# Editing a minibinder against a HAD-IA family hydrolase

The target is a HAD-IA family hydrolase from Actinomycetota.

Target sequence: MRNIRALVVDYGGVLTTPLQDAMVAFVTDIGLELQDFIRIALAPYAGGEDSLITDFETGRISEKEFSTAFALRLGDLTGKEIDPENLVARMFGGVRLEESMLEAVARVRAGGFKTALLSNSWGLDLYPKHRFAQLFDAVVISGEVGLRKPDRAIFDLLLEKLQVEPEACLFVDDHPAHLHAAAELGINTLLHVTPERSIAGLEAALDLDLSG

Starting binder: GIRARLKDFADEQKKKFEAEGPNEEQRRKFEAALAEFEKIVEKFRGEAEAEFKRRVAESGDEERARAIMENRVALDLEYMFRIFLAFYRLIVQ

Predicted complex (target, then binder):
Amino acid sequence: MRNIRALVVDYGGVLTTPLQDAMVAFVTDIGLELQDFIRIALAPYAGGEDSLITDFETGRISEKEFSTAFALRLGDLTGKEIDPENLVARMFGGVRLEESMLEAVARVRAGGFKTALLSNSWGLDLYPKHRFAQLFDAVVISGEVGLRKPDRAIFDLLLEKLQVEPEACLFVDDHPAHLHAAAELGINTLLHVTPERSIAGLEAALDLDLSG
Amino acid sequence: GIRARLKDFADEQKKKFEAEGPNEEQRRKFEAALAEFEKIVEKFRGEAEAEFKRRVAESGDEERARAIMENRVALDLEYMFRIFLAFYRLIVQ
Repeated sequence: MRNIRALVVDYGGVLTTPLQDAMVAFVTDIGLELQDFIRIALAPYAGGEDSLITDFETGRISEKEFSTAFALRLGDLTGKEIDPENLVARMFGGVRLEESMLEAVARVRAGGFKTALLSNSWGLDLYPKHRFAQLFDAVVISGEVGLRKPDRAIFDLLLEKLQVEPEACLFVDDHPAHLHAAAELGINTLLHVTPERSIAGLEAALDLDLSG
Repeated sequence: GIRARLKDFADEQKKKFEAEGPNEEQRRKFEAALAEFEKIVEKFRGEAEAEFKRRVAESGDEERARAIMENRVALDLEYMFRIFLAFYRLIVQ
């Protein structure tokens, strides 16, 4: 039995529906070829950090600056002029909250565990912040702190805010690279694939009944 | 493993395209997407092998380095495959 005292969760794809599913209408509408979208989506494995994306995620550039530059990139890939206005909102227009996961986090917190959000942001206005006060003891959003996953510094900041040892944390994220980085610090990890699997994993790791 | 699952997927799609008759645009999209995905997987495997060798050199403990890297490689490949399948199904279906 692990001595877990804190739960840390990702937002996108964990507390929301899968981001790739939500982008179908947008990708289809602009005519982005599948091989180009795969190259973008799997860029960390394709051999390089994308400075435009990392600058946006850390808040080094504004959403307007990102949207202008990224629209030009998509235009180059599609042969079309892509309107930069509200680009991020249009990309994620199909994203919905995953209420079962929000409820699970609430029950974990009610069970006496510290809880935190750890998110790489794609627009600071897309978060339902009115829901966060009831769910989390700490909220760490990359664009607000100037740090991002998988960099060590954002995990160090999170641990400082929670005041727990790494080994007392369980981190739930859908991206293995973020989990690998956390594991290097001694943080326990759980790969999110579906809400059902994550909830079962939480029940086992925390010795809780989350079936509500 | 993942290599076998990718081969099975590729074989199934080829059979589907042959059985359904000429759908040149769907075939082109499938082949281009698969080629890009395979290129990314090969690059990742090369980097994972380099990281494995680096861990062995630093620790001297090949068994531990292998256990760590095999688990991480399995998770990353599964993630990449799920992303590929999700986008393929959503875009070309």

However plausible they look, all structures and binding effects described here are computed, not measured.

## Around the target's Y45 and L42

The first step is D76F, in the binder's third helix, where D76 hydrogen-bonds to the target's Y45 and H180 and rests against the tyrosine. The variant ranks far worse, so the starting design remains the incumbent, the best design so far and the base for the next edit. No reliable binding pose emerges. Phenylalanine cannot make those hydrogen bonds, and its ring is probably too bulky for the site.

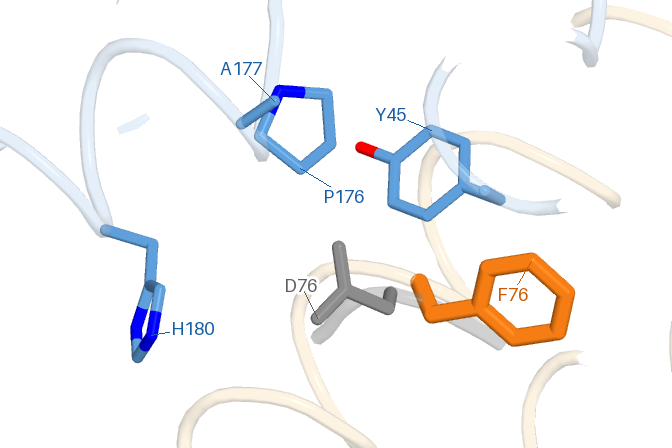
D76F, with the old side chain in gray, the new one in orange, and target residues Y45, P176, A177 and H180 in blue. These views use one predicted model apiece and draw its polar contacts as dashes; the text goes by what most predictions agree on, which may be fewer bonds.

Step 2, D76L, replaces the same hydrogen-bonding aspartate with leucine. It underperforms in silico and is dropped. L76 touches the target's P176, A177 and H180, but the hydrogen bonds are gone, and the binder's I40 loses contact with target Y45 and A46. Nonpolar packing seems a poor substitute for polar bonds here.

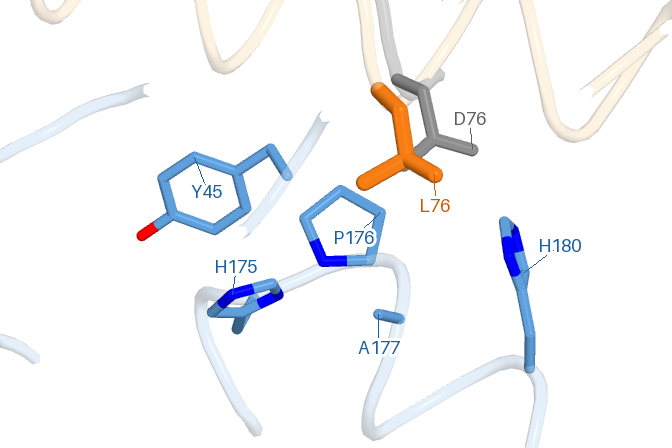
D76L among target residues Y45, H175, P176, A177 and H180.

Step 3 pairs M80W with F84Y, further along helix 3. M80 lies against the target's L42 and Y45, and F84 against its I38. Together the edits are predicted to be strongly deleterious, and neither is kept. The binder can no longer be placed with confidence. A large indole could crowd this hydrophobic patch, or a new hydroxyl could be buried without a partner, but the two effects cannot be separated.

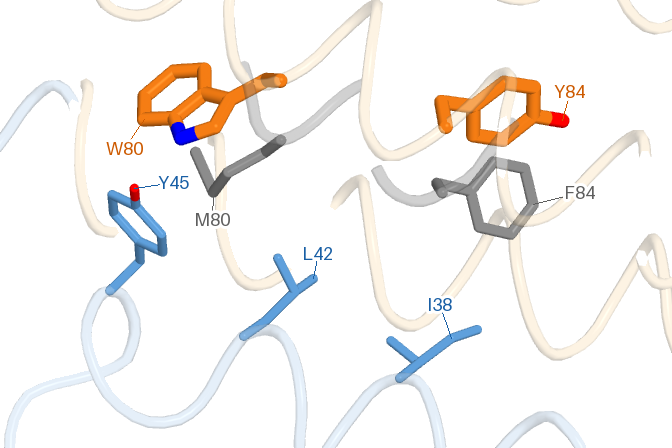
M80W and F84Y beside target residues I38, L42 and Y45.

In helix 2, step 4 makes F37L, shrinking a side chain that touches the target's L42. The edit is predicted to be neutral, and the incumbent stands. L37 only grazes target I38 and L42, while the binder's F84 and F87 pick up target L34 and V27, respectively. Those gains may offset the lost ring.

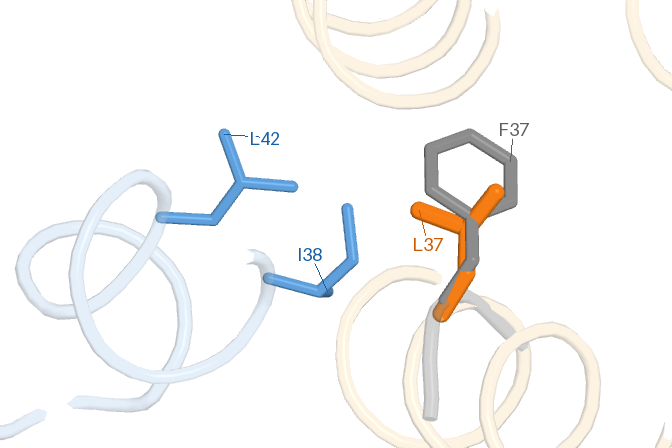
F37L near target residues I38 and L42.

Step 5 combines R55Y and Y79S. In helix 2, R55 forms a salt bridge with the target's E184; in helix 3, Y79 nestles against its Y45, H175 and P176. The pair ranks far worse and is discarded. There is no dependable pose to inspect. Serine is too small to replace the tyrosine's packing, which is a plausible cause, though losing the charge at 55 may also contribute.

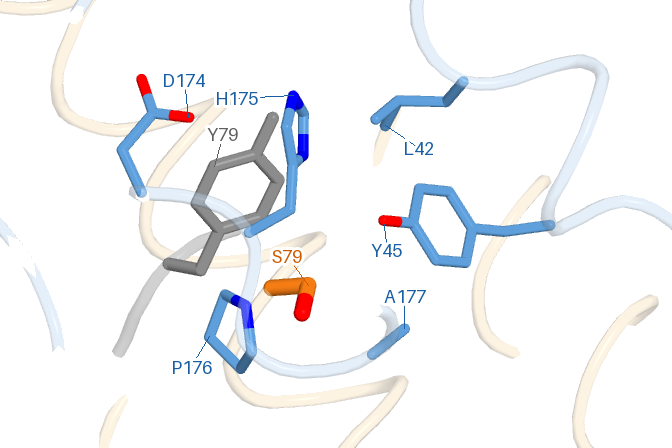
Y79S with target residues including L42, Y45, H175 and P176.

## The rim and the surface beyond it

Step 6 is E47K, a charge reversal in helix 2 at a glutamate that only brushes the target's Y45. It outperforms the starting design in silico and becomes the incumbent. K47 hydrogen-bonds to the backbone of target P44 and lies against G47, where a target helix gives way to a loop. Backbone carbonyls at a helix's C-terminal end make an unfavorable neighborhood for an acid, so removing the glutamate may matter as much as adding the lysine.

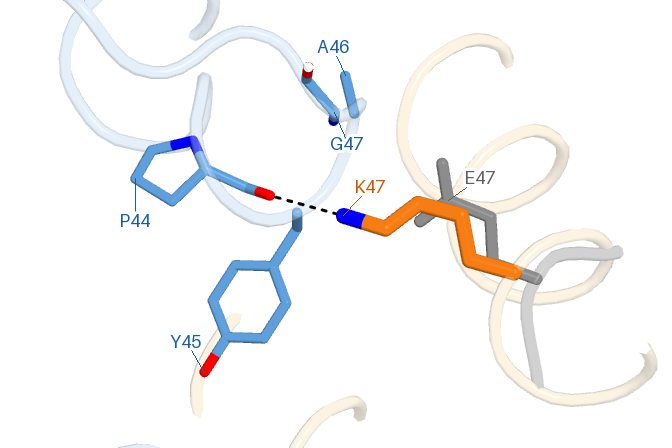
E47K beside target residues P44, Y45, A46 and G47.

Step 7, L85D, changes a helix 3 leucine that has no consistent contact with the target. The variant ranks better, and the edit is carried forward. D85 has no stable target partner either, so the contacts do not explain the gain. An exposed position may simply suit a charged residue.

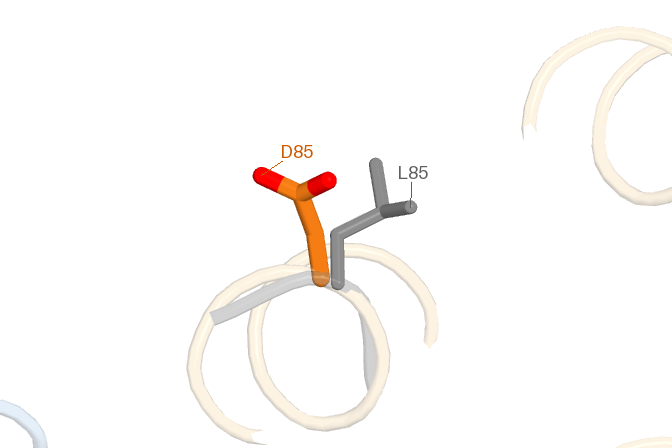
L85D, with no target residue close enough to be drawn.

## The hydrophobic patch around the target's L34

Step 8 applies F37L together with F87V. In the incumbent, the binder's F37 touches target I38 and L42, while F87, in helix 3, meets target Q20, M23, V24 and F37. The combination is expected to enhance affinity, and both edits join the incumbent.

V87 now sits against the target's L34, F37 and I38, while L37 makes only marginal contact. Elsewhere, the binder's Y79 gains target L42 and its R82 hydrogen-bonds to the backbone of target D174, although losses include the salt bridge from binder E36 to target R39. Smaller side chains may let the helices settle differently. F37L was neutral earlier, which hints at a role for F87V, but the valine is never tested alone, so the credit stays with the pair.

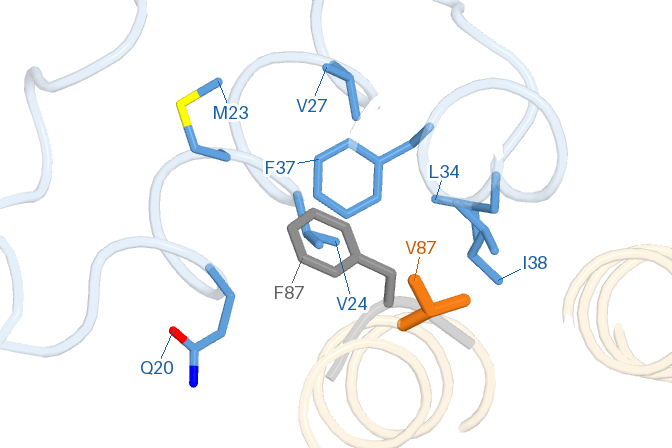
F87V among target residues including Q20, V24, L34, F37 and I38.

Step 9, L90A, trims a leucine near the end of helix 3 that covers the target's V24, T28 and L34. The ranking hardly moves, and L90 stays. Alanine scarcely reaches those residues, suggesting that this peripheral packing adds little.

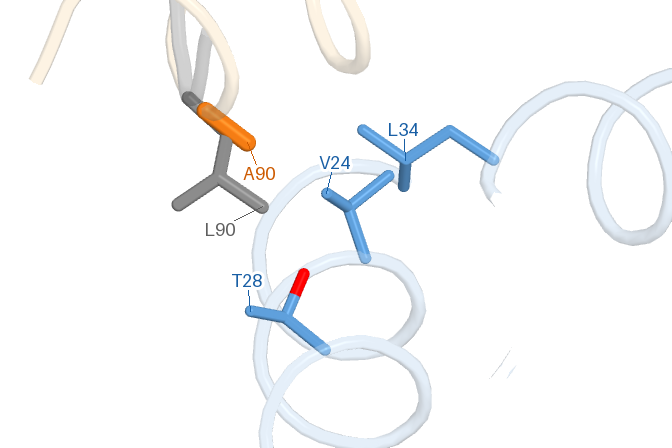
L90A opposite target residues V24, T28 and L34.

## Helix 2 along the target's A46

Step 10 makes K43A, at a lysine that leans on the target's A46. The predicted effect is neutral, leaving the incumbent unchanged. A43 still touches A46, so the contact apparently needs neither a long chain nor a charge.

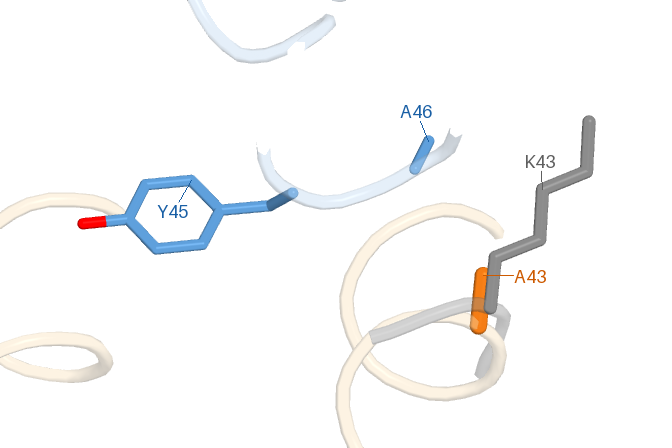
K43A next to target residues Y45 and A46.

Step 11 is I40V, one helical turn away, where isoleucine spans the target's I38, L42 and A46. The variant ranks level with the incumbent and is not adopted. V40 retains only L42, which may be all this position needs.

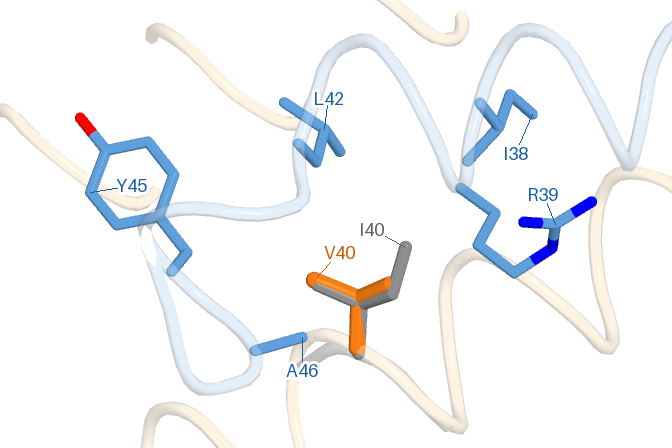
I40V with target residues I38, R39, L42, Y45 and A46.

In step 12, K47L replaces the lysine that bonds to the target's P44 backbone and touches its G47. It performs about equally in silico, so K47 remains. Leucine gives up the hydrogen bond and rests on target A46 instead. Either that packing compensates, or the benefit of E47K comes mainly from removing the acid.

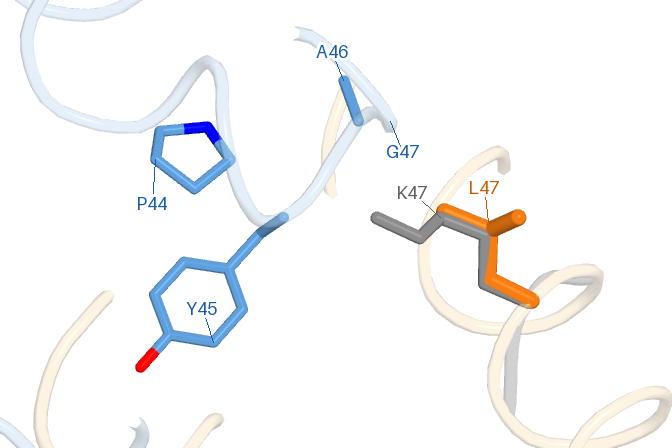
K47L beside target residues P44, Y45, A46 and G47.

## Around the target's H180 and E184

Step 13 makes D76L in the current incumbent, where D76 both hydrogen-bonds to and presses against the target's Y45 and H180. The edit is expected to reduce affinity and is rejected. L76 contacts target Y45, P176, A177 and H180, but the binder's L75 loses H180 and its Y79 loses L42. As in step 2, the missing hydrogen bonds are the likely cost.

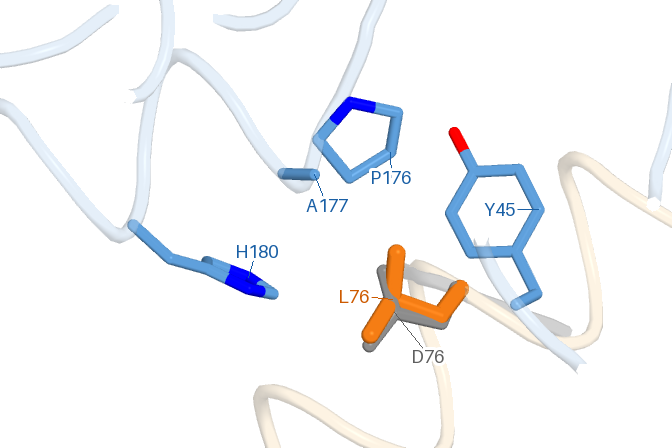
D76L among target residues Y45, P176, A177 and H180.

Step 14 couples R72Q with D76L. Besides the aspartate's bonds to Y45 and H180, this involves a helix 3 arginine that lies against target H180 and forms a salt bridge with E184. The variant ranks far worse than the incumbent and is set aside. Q72 hydrogen-bonds to H180 but no longer engages E184, and L76 touches just Y45 and P176. The drop exceeds that of D76L alone, so R72Q appears to add a penalty in this setting, perhaps by removing positive charge near E184.

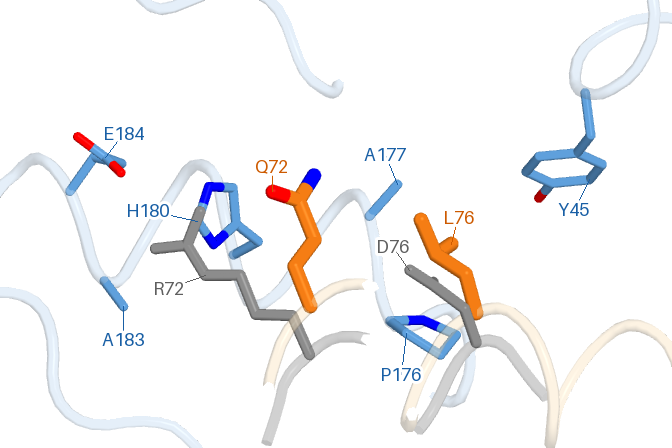
R72Q and D76L with target residues including Y45, P176, H180 and E184.

Step 15, D76I, puts a beta-branched side chain in place of the aspartate linking target Y45 and H180. It is predicted to be deleterious, and D76 stays. I76 touches Y45, P176 and H180 without hydrogen bonding, while the binder's F44 loses Y45 and its R82 loses the bond to D174. Isoleucine, leucine and phenylalanine all fall short, which points to a need for polar chemistry.

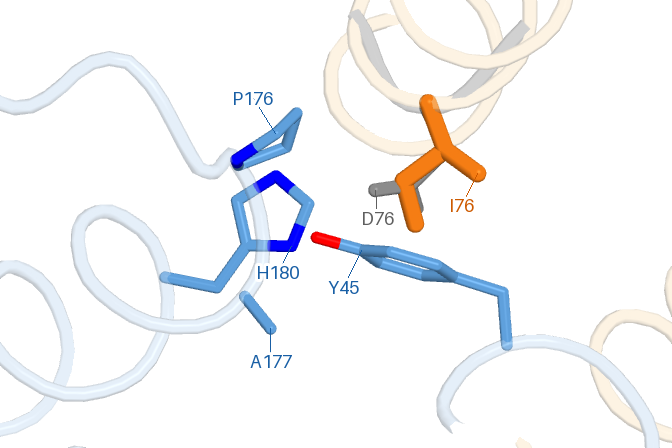
D76I among target residues Y45, P176, A177 and H180.

Step 16 is R55K, at the helix 2 arginine that pairs with the target's E184. The two versions rank about the same, and the incumbent keeps R55. K55 preserves the salt bridge, so either basic residue seems to serve.

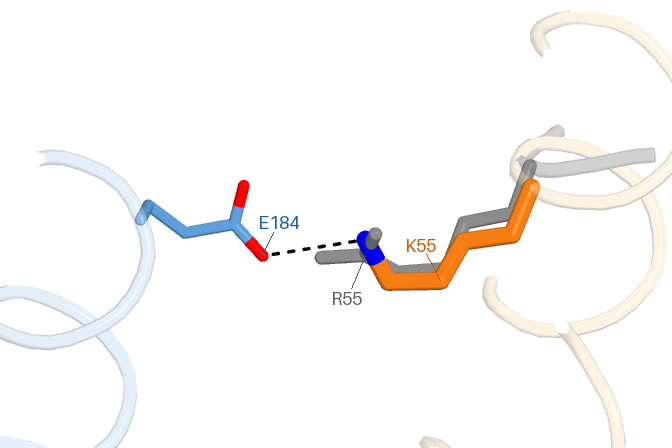
R55K facing target residue E184.

Step 17 joins R72K to L90A. R72 contacts the target's H180 and E184, and L90 its V24, T28 and L34. The pair is predicted to be neutral and is not carried forward. A90 just skims V24, while K72 stays against H180 but lacks the salt bridge. That bridge therefore looks dispensable, at least with D76 present, although lysine's charge may still attract E184 from a distance.

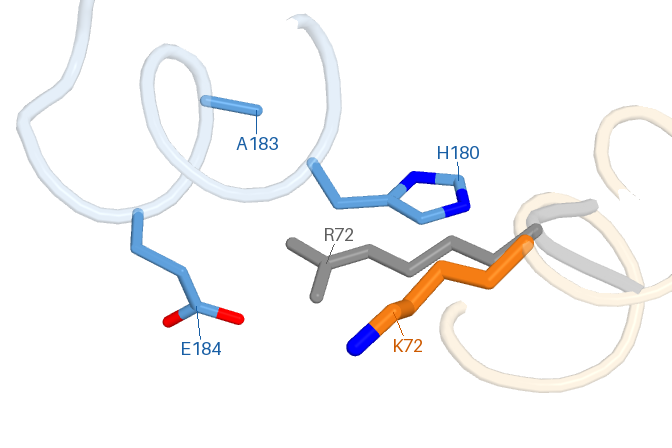
R72K near target residues H180, A183 and E184.

## The interface as a whole

The best design is the incumbent from step 8. It carries F37L, E47K, L85D and F87V, ranks far better than the start, and has a confidently predicted interface.

Final binder: GIRARLKDFADEQKKKFEAEGPNEEQRRKFEAALAELEKIVEKFRGKAEAEFKRRVAESGDEERARAIMENRVALDLEYMFRIFDAVYRLIVQ

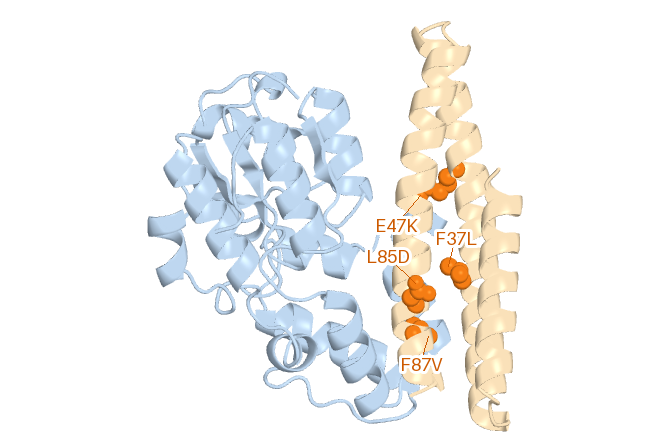
The whole final complex, with the target in pale blue, the binder in pale orange and the side chains that differ from the start as orange spheres.

The predictions most clearly favor aspartate at binder position 76, hydrogen-bonded to the target's Y45 and H180. Around it, they favor keeping aromatic Y79 and flexible M80 against target L42 and Y45, though that evidence comes from paired edits. Basic residues at 55 and 72 suit the area around target E184, and lysine is tolerated at either.

At the target's L34, F37 and I38, the preferred binder residue is a compact valine at 87, accompanied by leucine at 37. Position 47 accepts lysine or leucine, and position 85, away from the target, prefers aspartate to leucine. Positions 40, 43 and 90 each tolerate a smaller side chain.

The predictions argue against hydrophobic residues at 76, especially alongside R72Q, and against glutamate at 47. They also disfavor enlarging 80 and 84 together, or giving up the charge at 55 along with the ring at 79.